# Editing a minibinder against a Lawsonella single-stranded DNA-binding protein

The target, a single-stranded DNA-binding protein from Lawsonella: MTIPRIAGIFRLTRDPELRFTQSGKTVATLGLAASDSRKDESGNRQKLSTLFIEANLWGTPAEIVNNSCSKGDELYVAGTPYTEQWQDKNGNNRSTIKLHAYAVKPIQKPQDNNQQNNDVWGSQPSQDFGSIDQPPF

The starting minibinder, with 68 residues and three helices: SLSYNDFYEIFLQIIDAAREQGSEEGKESARDSIYLMYDDMRRFLSRDEYERAVREFRRLMYRELFGQ

Structure prediction before any mutation:
Amino acid sequence: MTIPRIAGIFRLTRDPELRFTQSGKTVATLGLAASDSRKDESGNRQKLSTLFIEANLWGTPAEIVNNSCSKGDELYVAGTPYTEQWQDKNGNNRSTIKLHAYAVKPIQKPQDNNQQNNDVWGSQPSQDFGSIDQPPF
Amino acid sequence: SLSYNDFYEIFLQIIDAAREQGSEEGKESARDSIYLMYDDMRRFLSRDEYERAVREFRRLMYRELFGQ
């Protein structure tokens, strides 16, 4: 049995922090947030729940994200959650959930151009080209 | 917005991580991550692009991780 994976779209809660290990490898620390939301009857987004998670990302992807991303930017992230544990100064056991990221892609904001860019055919049955069709799976 | 090429780059990162790990668990983890990505691909790609991406990424994953 292995730890479940997560993947999806996150927003940076702060600028990336890049460090070098003693062996000279690069690692970035990313503060990430994601929210579930639902449109109400008026079309307004209603937030249901929010995830805050810190991720570590290694190597060239870490350098790319550090050089190209800042607070508020969106990223696609895939990784393995894990629990980090420590004792605080009072001897109490503390823990938090973190993410070992193994894939990250910055999401470019659309330029003001020609088309709607939230075109998700799986949730937009009326925007199919030609006849209404099934999902491919 | 994410394009076909953006998902291909994510896919390659997943494959590379599995190859560096070099284990059967790493290969299975990569496959699981790619299947999760398909849900997001449906949100961003046209139906035609999605169908092509799923076919190509499955073919490449099996070639690169499972014995080509």

The site lies mostly on the target's β-strands, which present the rings of Tyr76 and Tyr102 along with aliphatic residues such as Ala7, Ile9 and Ala103. Target Arg5 and Lys105 add positive charge. The binder's first helix runs along the target stretch from Tyr102 to Lys105, its second follows the stretch from Thr2 to Ile9, and both reach Tyr76. Binder residues around the turn into the third helix meet Trp121 in the target's tail.

All structures and binding effects described here are computed, and however plausible, none has been measured. Each mutant is built on and compared with the incumbent, the best design so far, which at first is the starting sequence.

## L2Y

Binder Leu2, in the N-terminal loop, rests against target Tyr76 and Ile107. Tyrosine in its place is predicted to be tolerated, without gain, so the incumbent stays. The ring keeps both partners and reaches target Ile9, but the binder shifts: its Ser1 loses a backbone hydrogen bond to target Gln108, and its Asp6 and Glu25 no longer pack against target Lys105 and Thr2, respectively. These losses may offset the added contact.

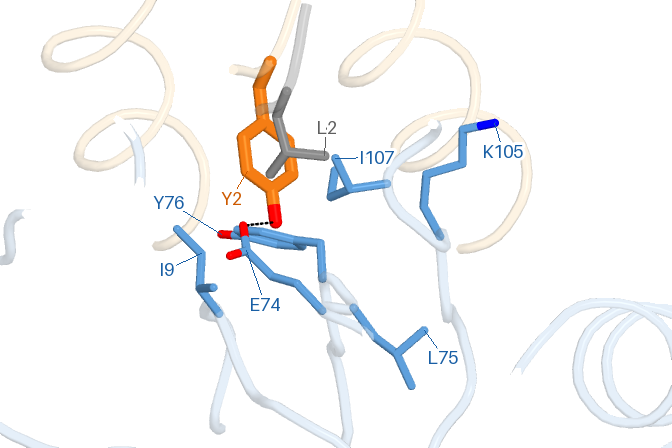
The L2Y edit, with the old side chain in gray, the new one in orange, and target residues including Ile9, Tyr76 and Ile107 in blue. Here and below, any dashes link polar atoms that lie close in one sampled model; the discussion ignores those that don't recur across predictions.

## L36F

On the binder's second helix, Leu36 sits against target Arg5, Ile6 and Ala7. The phenylalanine mutant is less likely to bind, by the model, and is set aside. No reliable pose emerges, so its contacts are unknown. A rigid ring may fit poorly where leucine lies close to the strand.

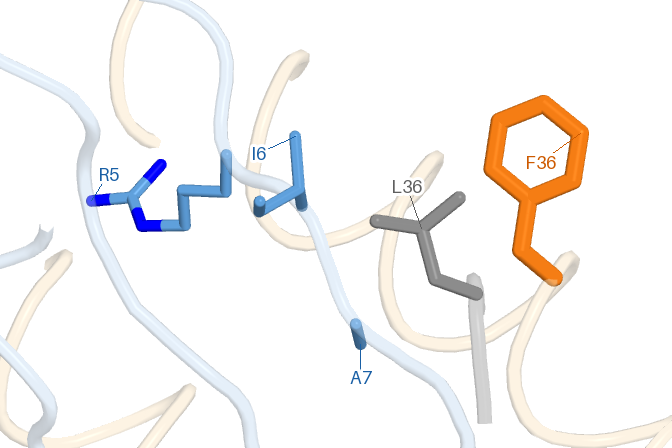
The L36F edit beside target Arg5, Ile6 and Ala7.

## S1H

Histidine replaces binder Ser1, whose backbone hydrogen-bonds to that of target Gln108. The edit is predicted to be neutral and is not kept. In a shifted pose, His1 leans on target Pro110 and the hydrogen bond is gone, apparently an even trade.

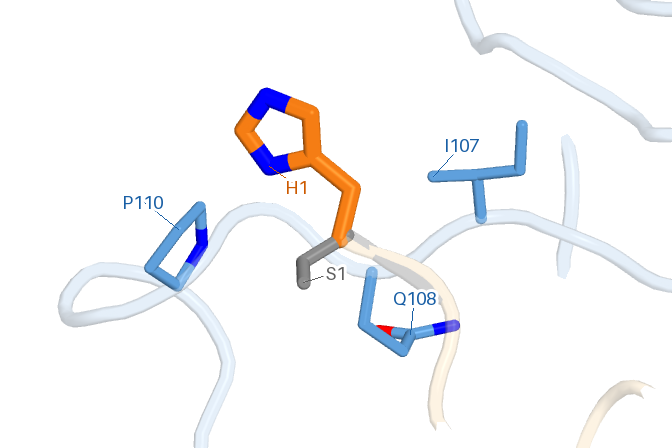
The S1H edit near target Ile107, Gln108 and Pro110, with the old binder superimposed on the new pose.

## I10M

Ile10, on the binder's first helix, touches target Tyr76 and Lys105. Changing it to methionine is predicted to be damaging, and isoleucine stays. The mutant cannot be placed with confidence. Since both residues are nonpolar and similar in size, the compact, branched shape of isoleucine is probably what matters.

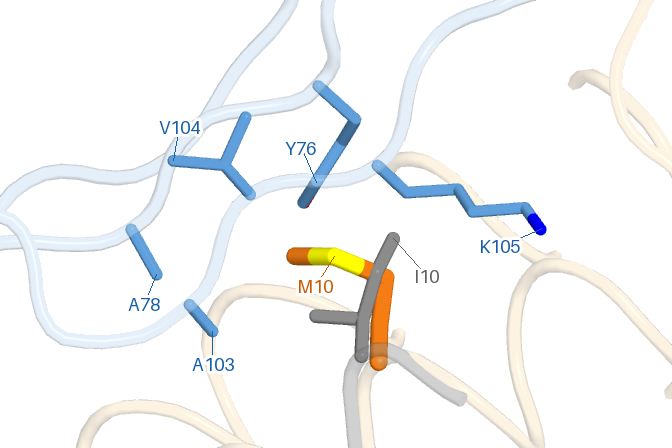
The I10M edit among target residues including Tyr76, Ala103 and Lys105.

## Y62E

This edit puts glutamate at binder Tyr62, a third-helix position with no consistent target contact. By the model, the mutant is about as likely to bind as the incumbent, which remains. The pose moves, but Glu62 finds no steady partner either, which may explain why so large a chemical change matters so little.

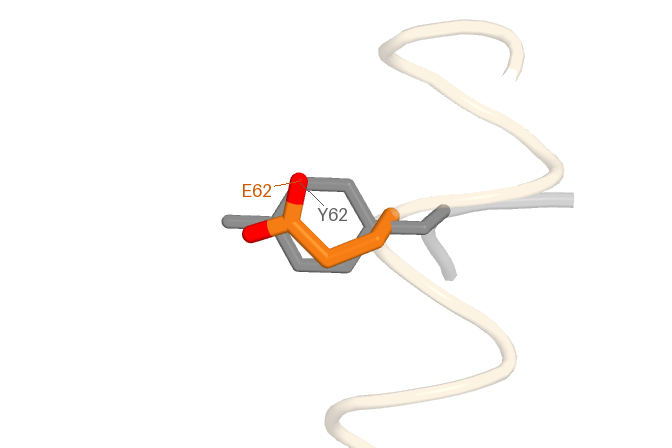
The Y62E edit, with no target residue near enough to be drawn.

## E25K

Binder Glu25, on the second helix, contacts target Thr2. Reversing its charge with lysine is predicted to be tolerated, leaving the incumbent in place. Lys25 only grazes target Met1, Thr2 and Arg5, suggesting that this edge of the interface is too loose for charge to count for much.

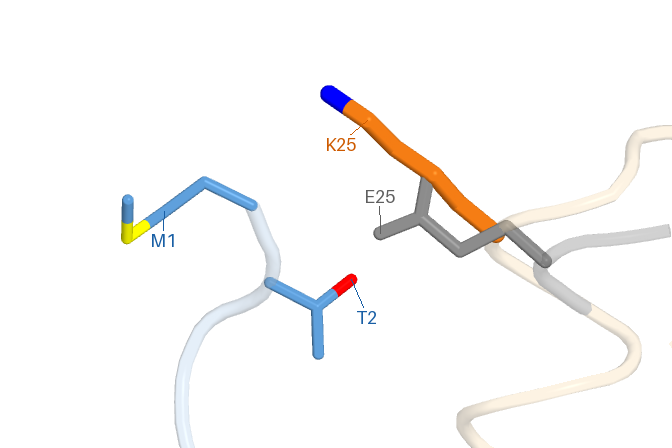
The E25K edit near target Met1 and Thr2.

## R42I

Arg42, on the binder's second helix, lies against target Trp121. With isoleucine here, binding is about equally likely, by the model, and the edit is dropped. The binder shifts and Ile42 has no lasting contact, so the arginine's hold on the target's tail seems to contribute little.

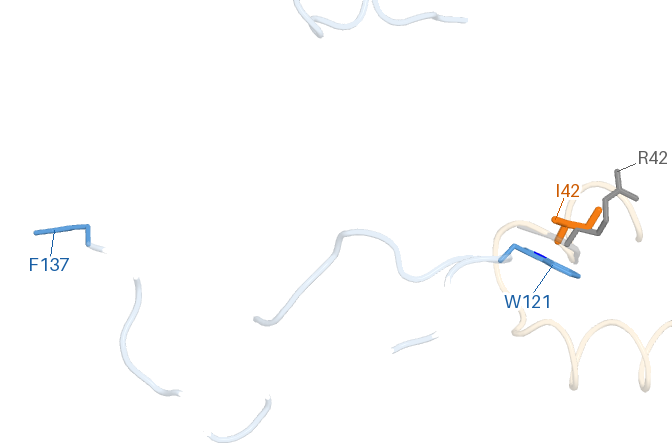
The R42I edit with target Trp121 and Phe137.

## I10P

Proline replaces binder Ile10, the neighbor of target Tyr76 and Lys105. This is predicted to be severely damaging, and the incumbent stands. No dependable pose is found. Proline lacks the amide hydrogen needed for helical hydrogen bonding, so it probably distorts the first helix as well as removing packing, which would explain a heavier penalty than methionine's.

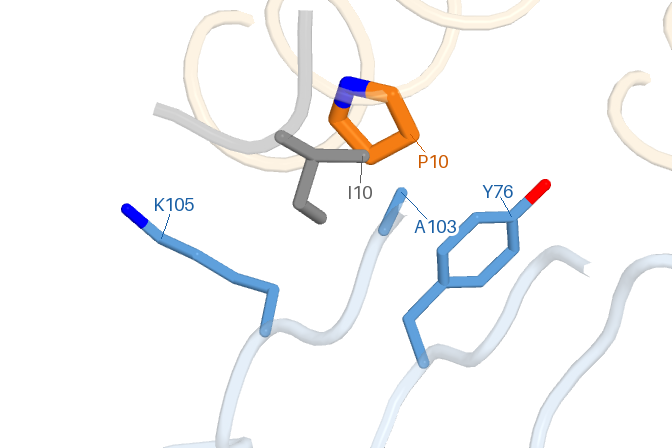
The I10P edit beside target Tyr76, Ala103 and Lys105.

## R43K

Binder Arg43, on the second helix, only brushes target Ile9 and Asp119. Lysine is predicted to be tolerated but brings no advantage and is not adopted. The pose changes, and Lys43 makes no persistent contact. Keeping the charge at so marginal a position presumably disturbs little.

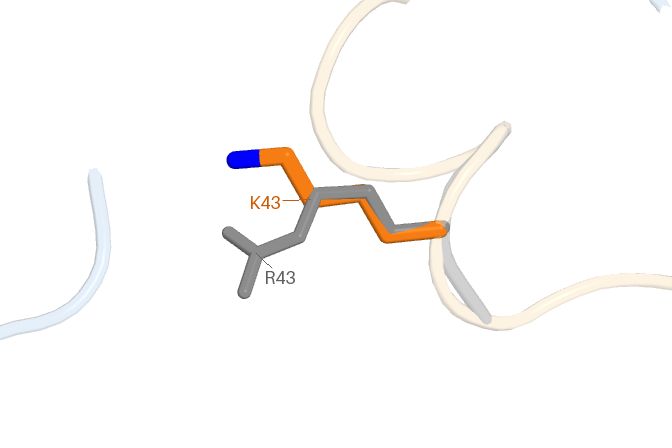
The R43K edit, with the old binder superimposed on the new pose and no target residue close enough to show.

## D6N

Asp6, on the binder's first helix, packs against target Lys105 and forms a salt bridge with it. Asparagine makes the design less likely to bind, by the model, so aspartate is retained. The mutant's placement is uncertain, but because asparagine keeps nearly the same shape, the lost negative charge is the likely cause.

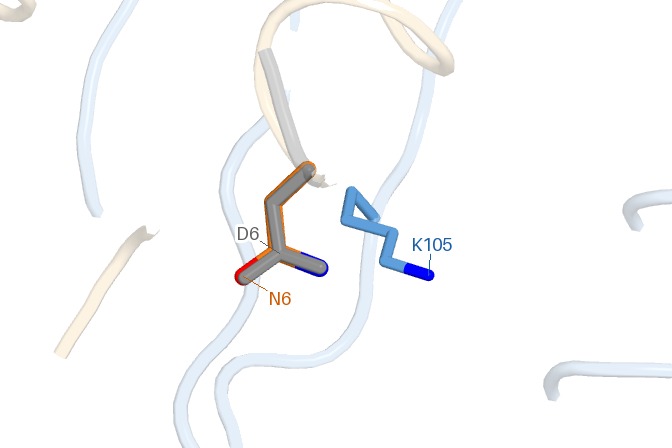
The D6N edit next to target Lys105, with the mutant superimposed on the earlier design's pose.

## R42M

Methionine takes the place of binder Arg42, which touches target Trp121. The predicted effect is neutral, and the incumbent is unchanged. Like isoleucine, Met42 has no stable target contact in a shifted pose, strengthening the inference that this arginine is dispensable.

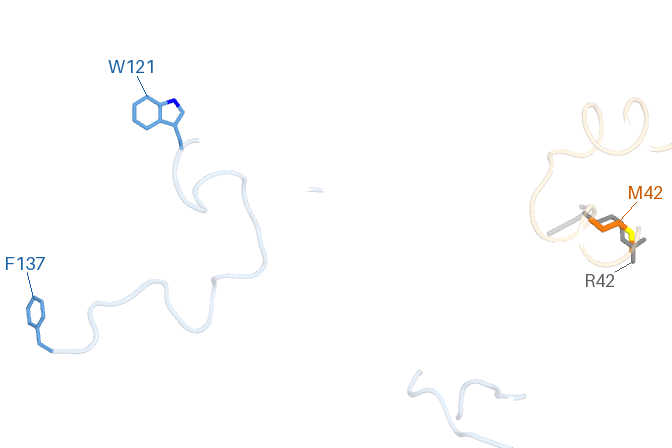
The R42M edit with target Trp121 and Phe137.

## L36V

Binder Leu36, which covers target Arg5, Ile6 and Ala7, is shortened to valine. The edit is predicted to be damaging and is discarded. There is no trustworthy pose to inspect, but valine may fall short of the strand, and it is also less suited to a helix. Taken with phenylalanine, it suggests that this position needs leucine's particular size and shape.

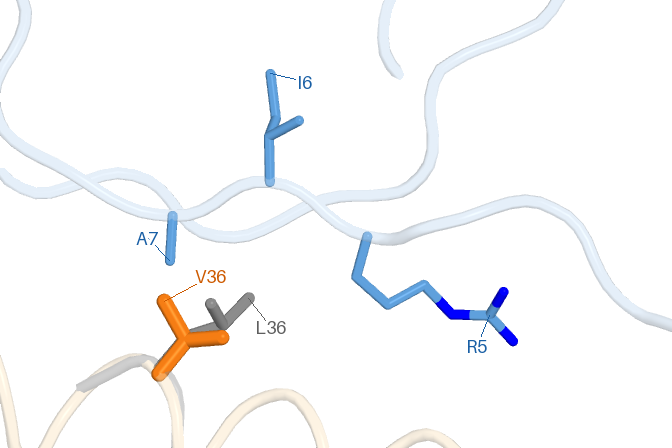
The L36V edit by target Arg5, Ile6 and Ala7, with the mutant superimposed on the earlier design's pose.

## M37K

Met37, on the binder's second helix, presses against target Tyr76. By the model, the lysine mutant is far less likely to bind, and methionine stays. The complex has no well-defined arrangement. Lysine is similarly long and flexible, so the likely cost is forcing a charge away from water and into nonpolar packing.

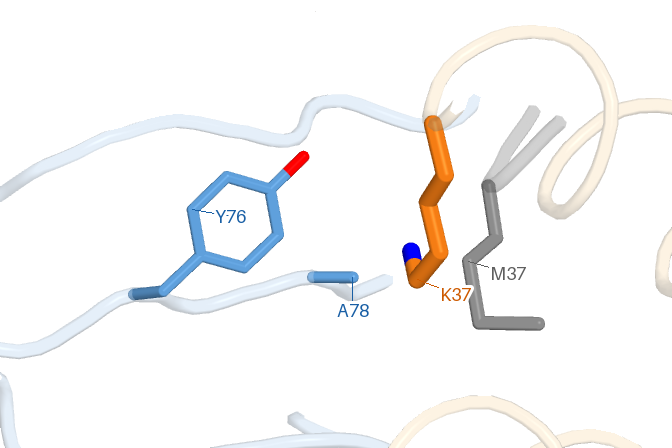
The M37K edit beside target Tyr76 and Ala78.

## S29A

Binder Ser29, on the second helix, both touches target Arg5 and hydrogen-bonds to it. Removing its hydroxyl to give alanine is predicted to be advantageous, and this mutant becomes the incumbent. The pose adjusts, and Ala29 still rests on Arg5 without the hydrogen bond. That bond may have been worth little in competition with water, while alanine favors a helix more than serine does.

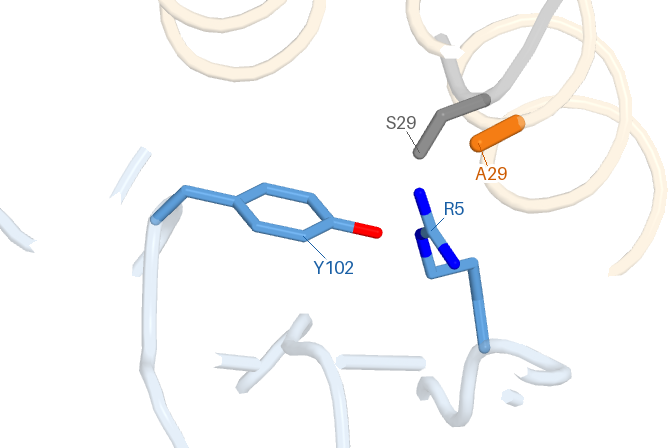
The S29A edit near target Arg5 and Tyr102.

## D40H

In the incumbent carrying S29A, second-helix Asp40 contacts target Tyr76 and shares a hydrogen bond with it. Histidine here makes the design far more likely to bind, by the model, and S29A+D40H is the new incumbent. As the binder resettles, His40 hydrogen-bonds to the backbone of target Ala7 and packs against Gly8 and Tyr76. Glycine has no side chain, so it plausibly leaves a hollow where a flat ring can sit and reach the strand's backbone. Removing a carboxylate from largely nonpolar surroundings may also help.

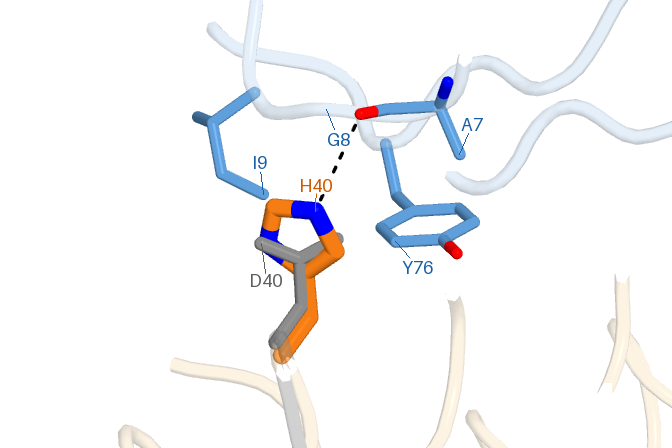
The D40H edit among target Ala7, Gly8, Ile9 and Tyr76.

## A17Y

Ala17, on the binder's first helix, touches target Tyr102. Enlarging it to tyrosine is predicted to be advantageous, making S29A+D40H+A17Y the incumbent. Tyr17 keeps the same partner, but the pose shifts: binder Ile14 moves from target Tyr102 to Ala103, and binder Asp32 gains packing and a salt bridge with target Arg5. The benefit may come from the broader surface offered to Tyr102, from these changes elsewhere, or from both.

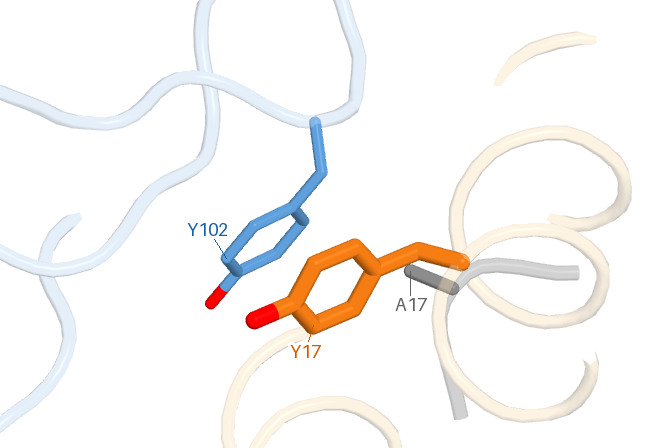
The A17Y edit beside target Tyr102.

## Y17D

Aspartate replaces binder Tyr17, which lies against target Tyr102. This mutant is less likely to bind, by the model, so tyrosine is carried forward. Asp17 still meets Tyr102, but binder Ile14 returns from target Ala103 to Tyr102, binder Glu25 touches target Thr2, and binder Asp32 loses its packing and salt bridge with target Arg5. Neither alanine nor aspartate supports that bridge, which suggests that the bulk of tyrosine helps set the pose.

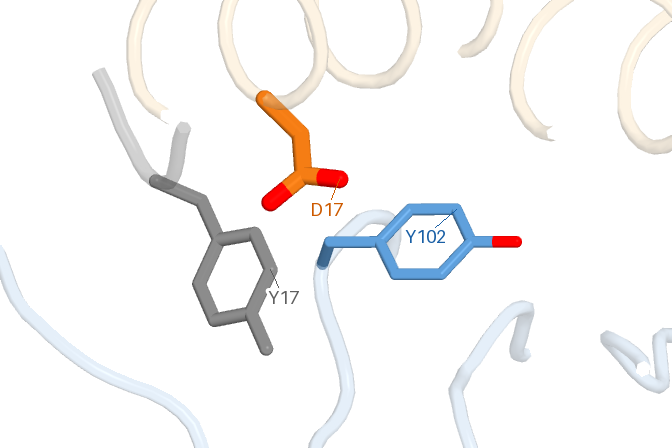
The Y17D edit beside target Tyr102.

## E51D

Binder Glu51, on the third helix, has no regular partner on the target. Shortening it to aspartate is predicted to be tolerated, with no benefit, and the incumbent holds. Asp51 likewise makes no steady contact and keeps the same charge, so the interface is probably unaffected.

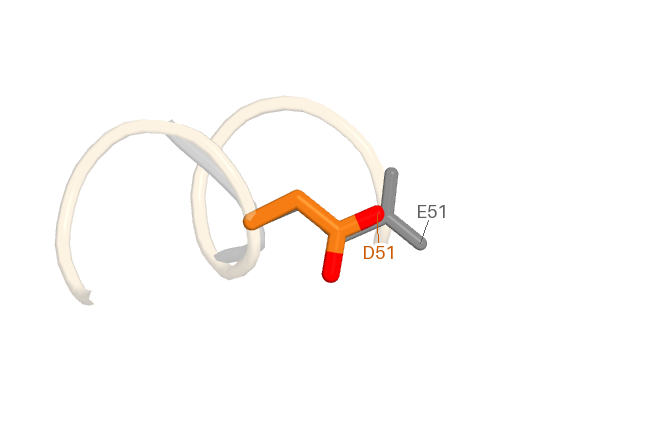
The E51D edit, with the old binder superimposed on the new pose and no target residue close enough to show.

## The final design: A17Y+S29A+D40H

The best design overall: SLSYNDFYEIFLQIIDYAREQGSEEGKEAARDSIYLMYDHMRRFLSRDEYERAVREFRRLMYRELFGQ

By the model, it is far more likely to bind than the starting design, and its interface is predicted with confidence. Of its three edits, D40H brings the largest step. Binder Glu28 now hydrogen-bonds to target Thr2, and the initial contacts with target Trp121 are absent.

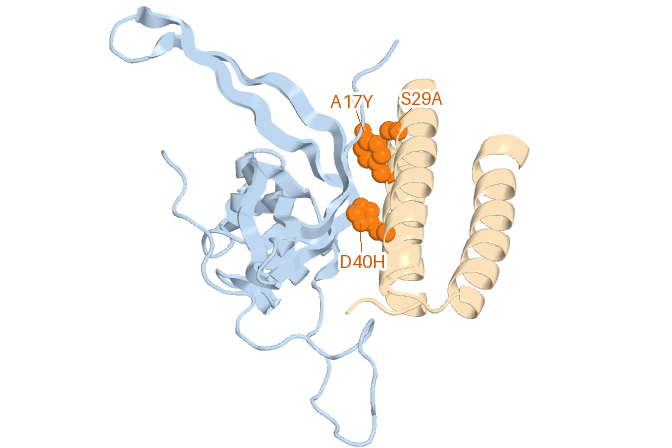
The whole final complex, with the target in pale blue, the binder in pale orange, and the side chains changed by A17Y+S29A+D40H as orange spheres.

## What this target wants from a binder

The predictions favor a closely fitted nonpolar center, with binder Ile10 and Met37 against target Tyr76 and binder Leu36 against target Arg5, Ile6 and Ala7. Beside this center they favor rings: histidine at binder position 40, covering target Gly8 and bonding to the Ala7 backbone, and tyrosine at position 17, against target Tyr102. At binder position 29, facing target Arg5, alanine is preferred to serine.

Acidic side chains meet the target's positive charges, with binder Asp6 and Glu9 at target Lys105 and binder Asp32 at target Arg5. Of these, only Asp6 is tested directly, and its charge appears to matter. Hydrogen bonds from binder Gln13 to the target Val104 backbone and from binder Ser33 to target Tyr102 also appear in the modelled interface, though no edit probes them.

The predictions argue against lysine at binder position 37 and proline at position 10 most strongly. They also disfavor methionine at 10, phenylalanine or valine at 36, asparagine at 6 and aspartate at 17. The edits tried at binder positions 1, 2, 25, 42, 43, 51 and 62 make little difference, and the predicted gains all lie where the first two helices face the target's strands and the adjoining Arg5.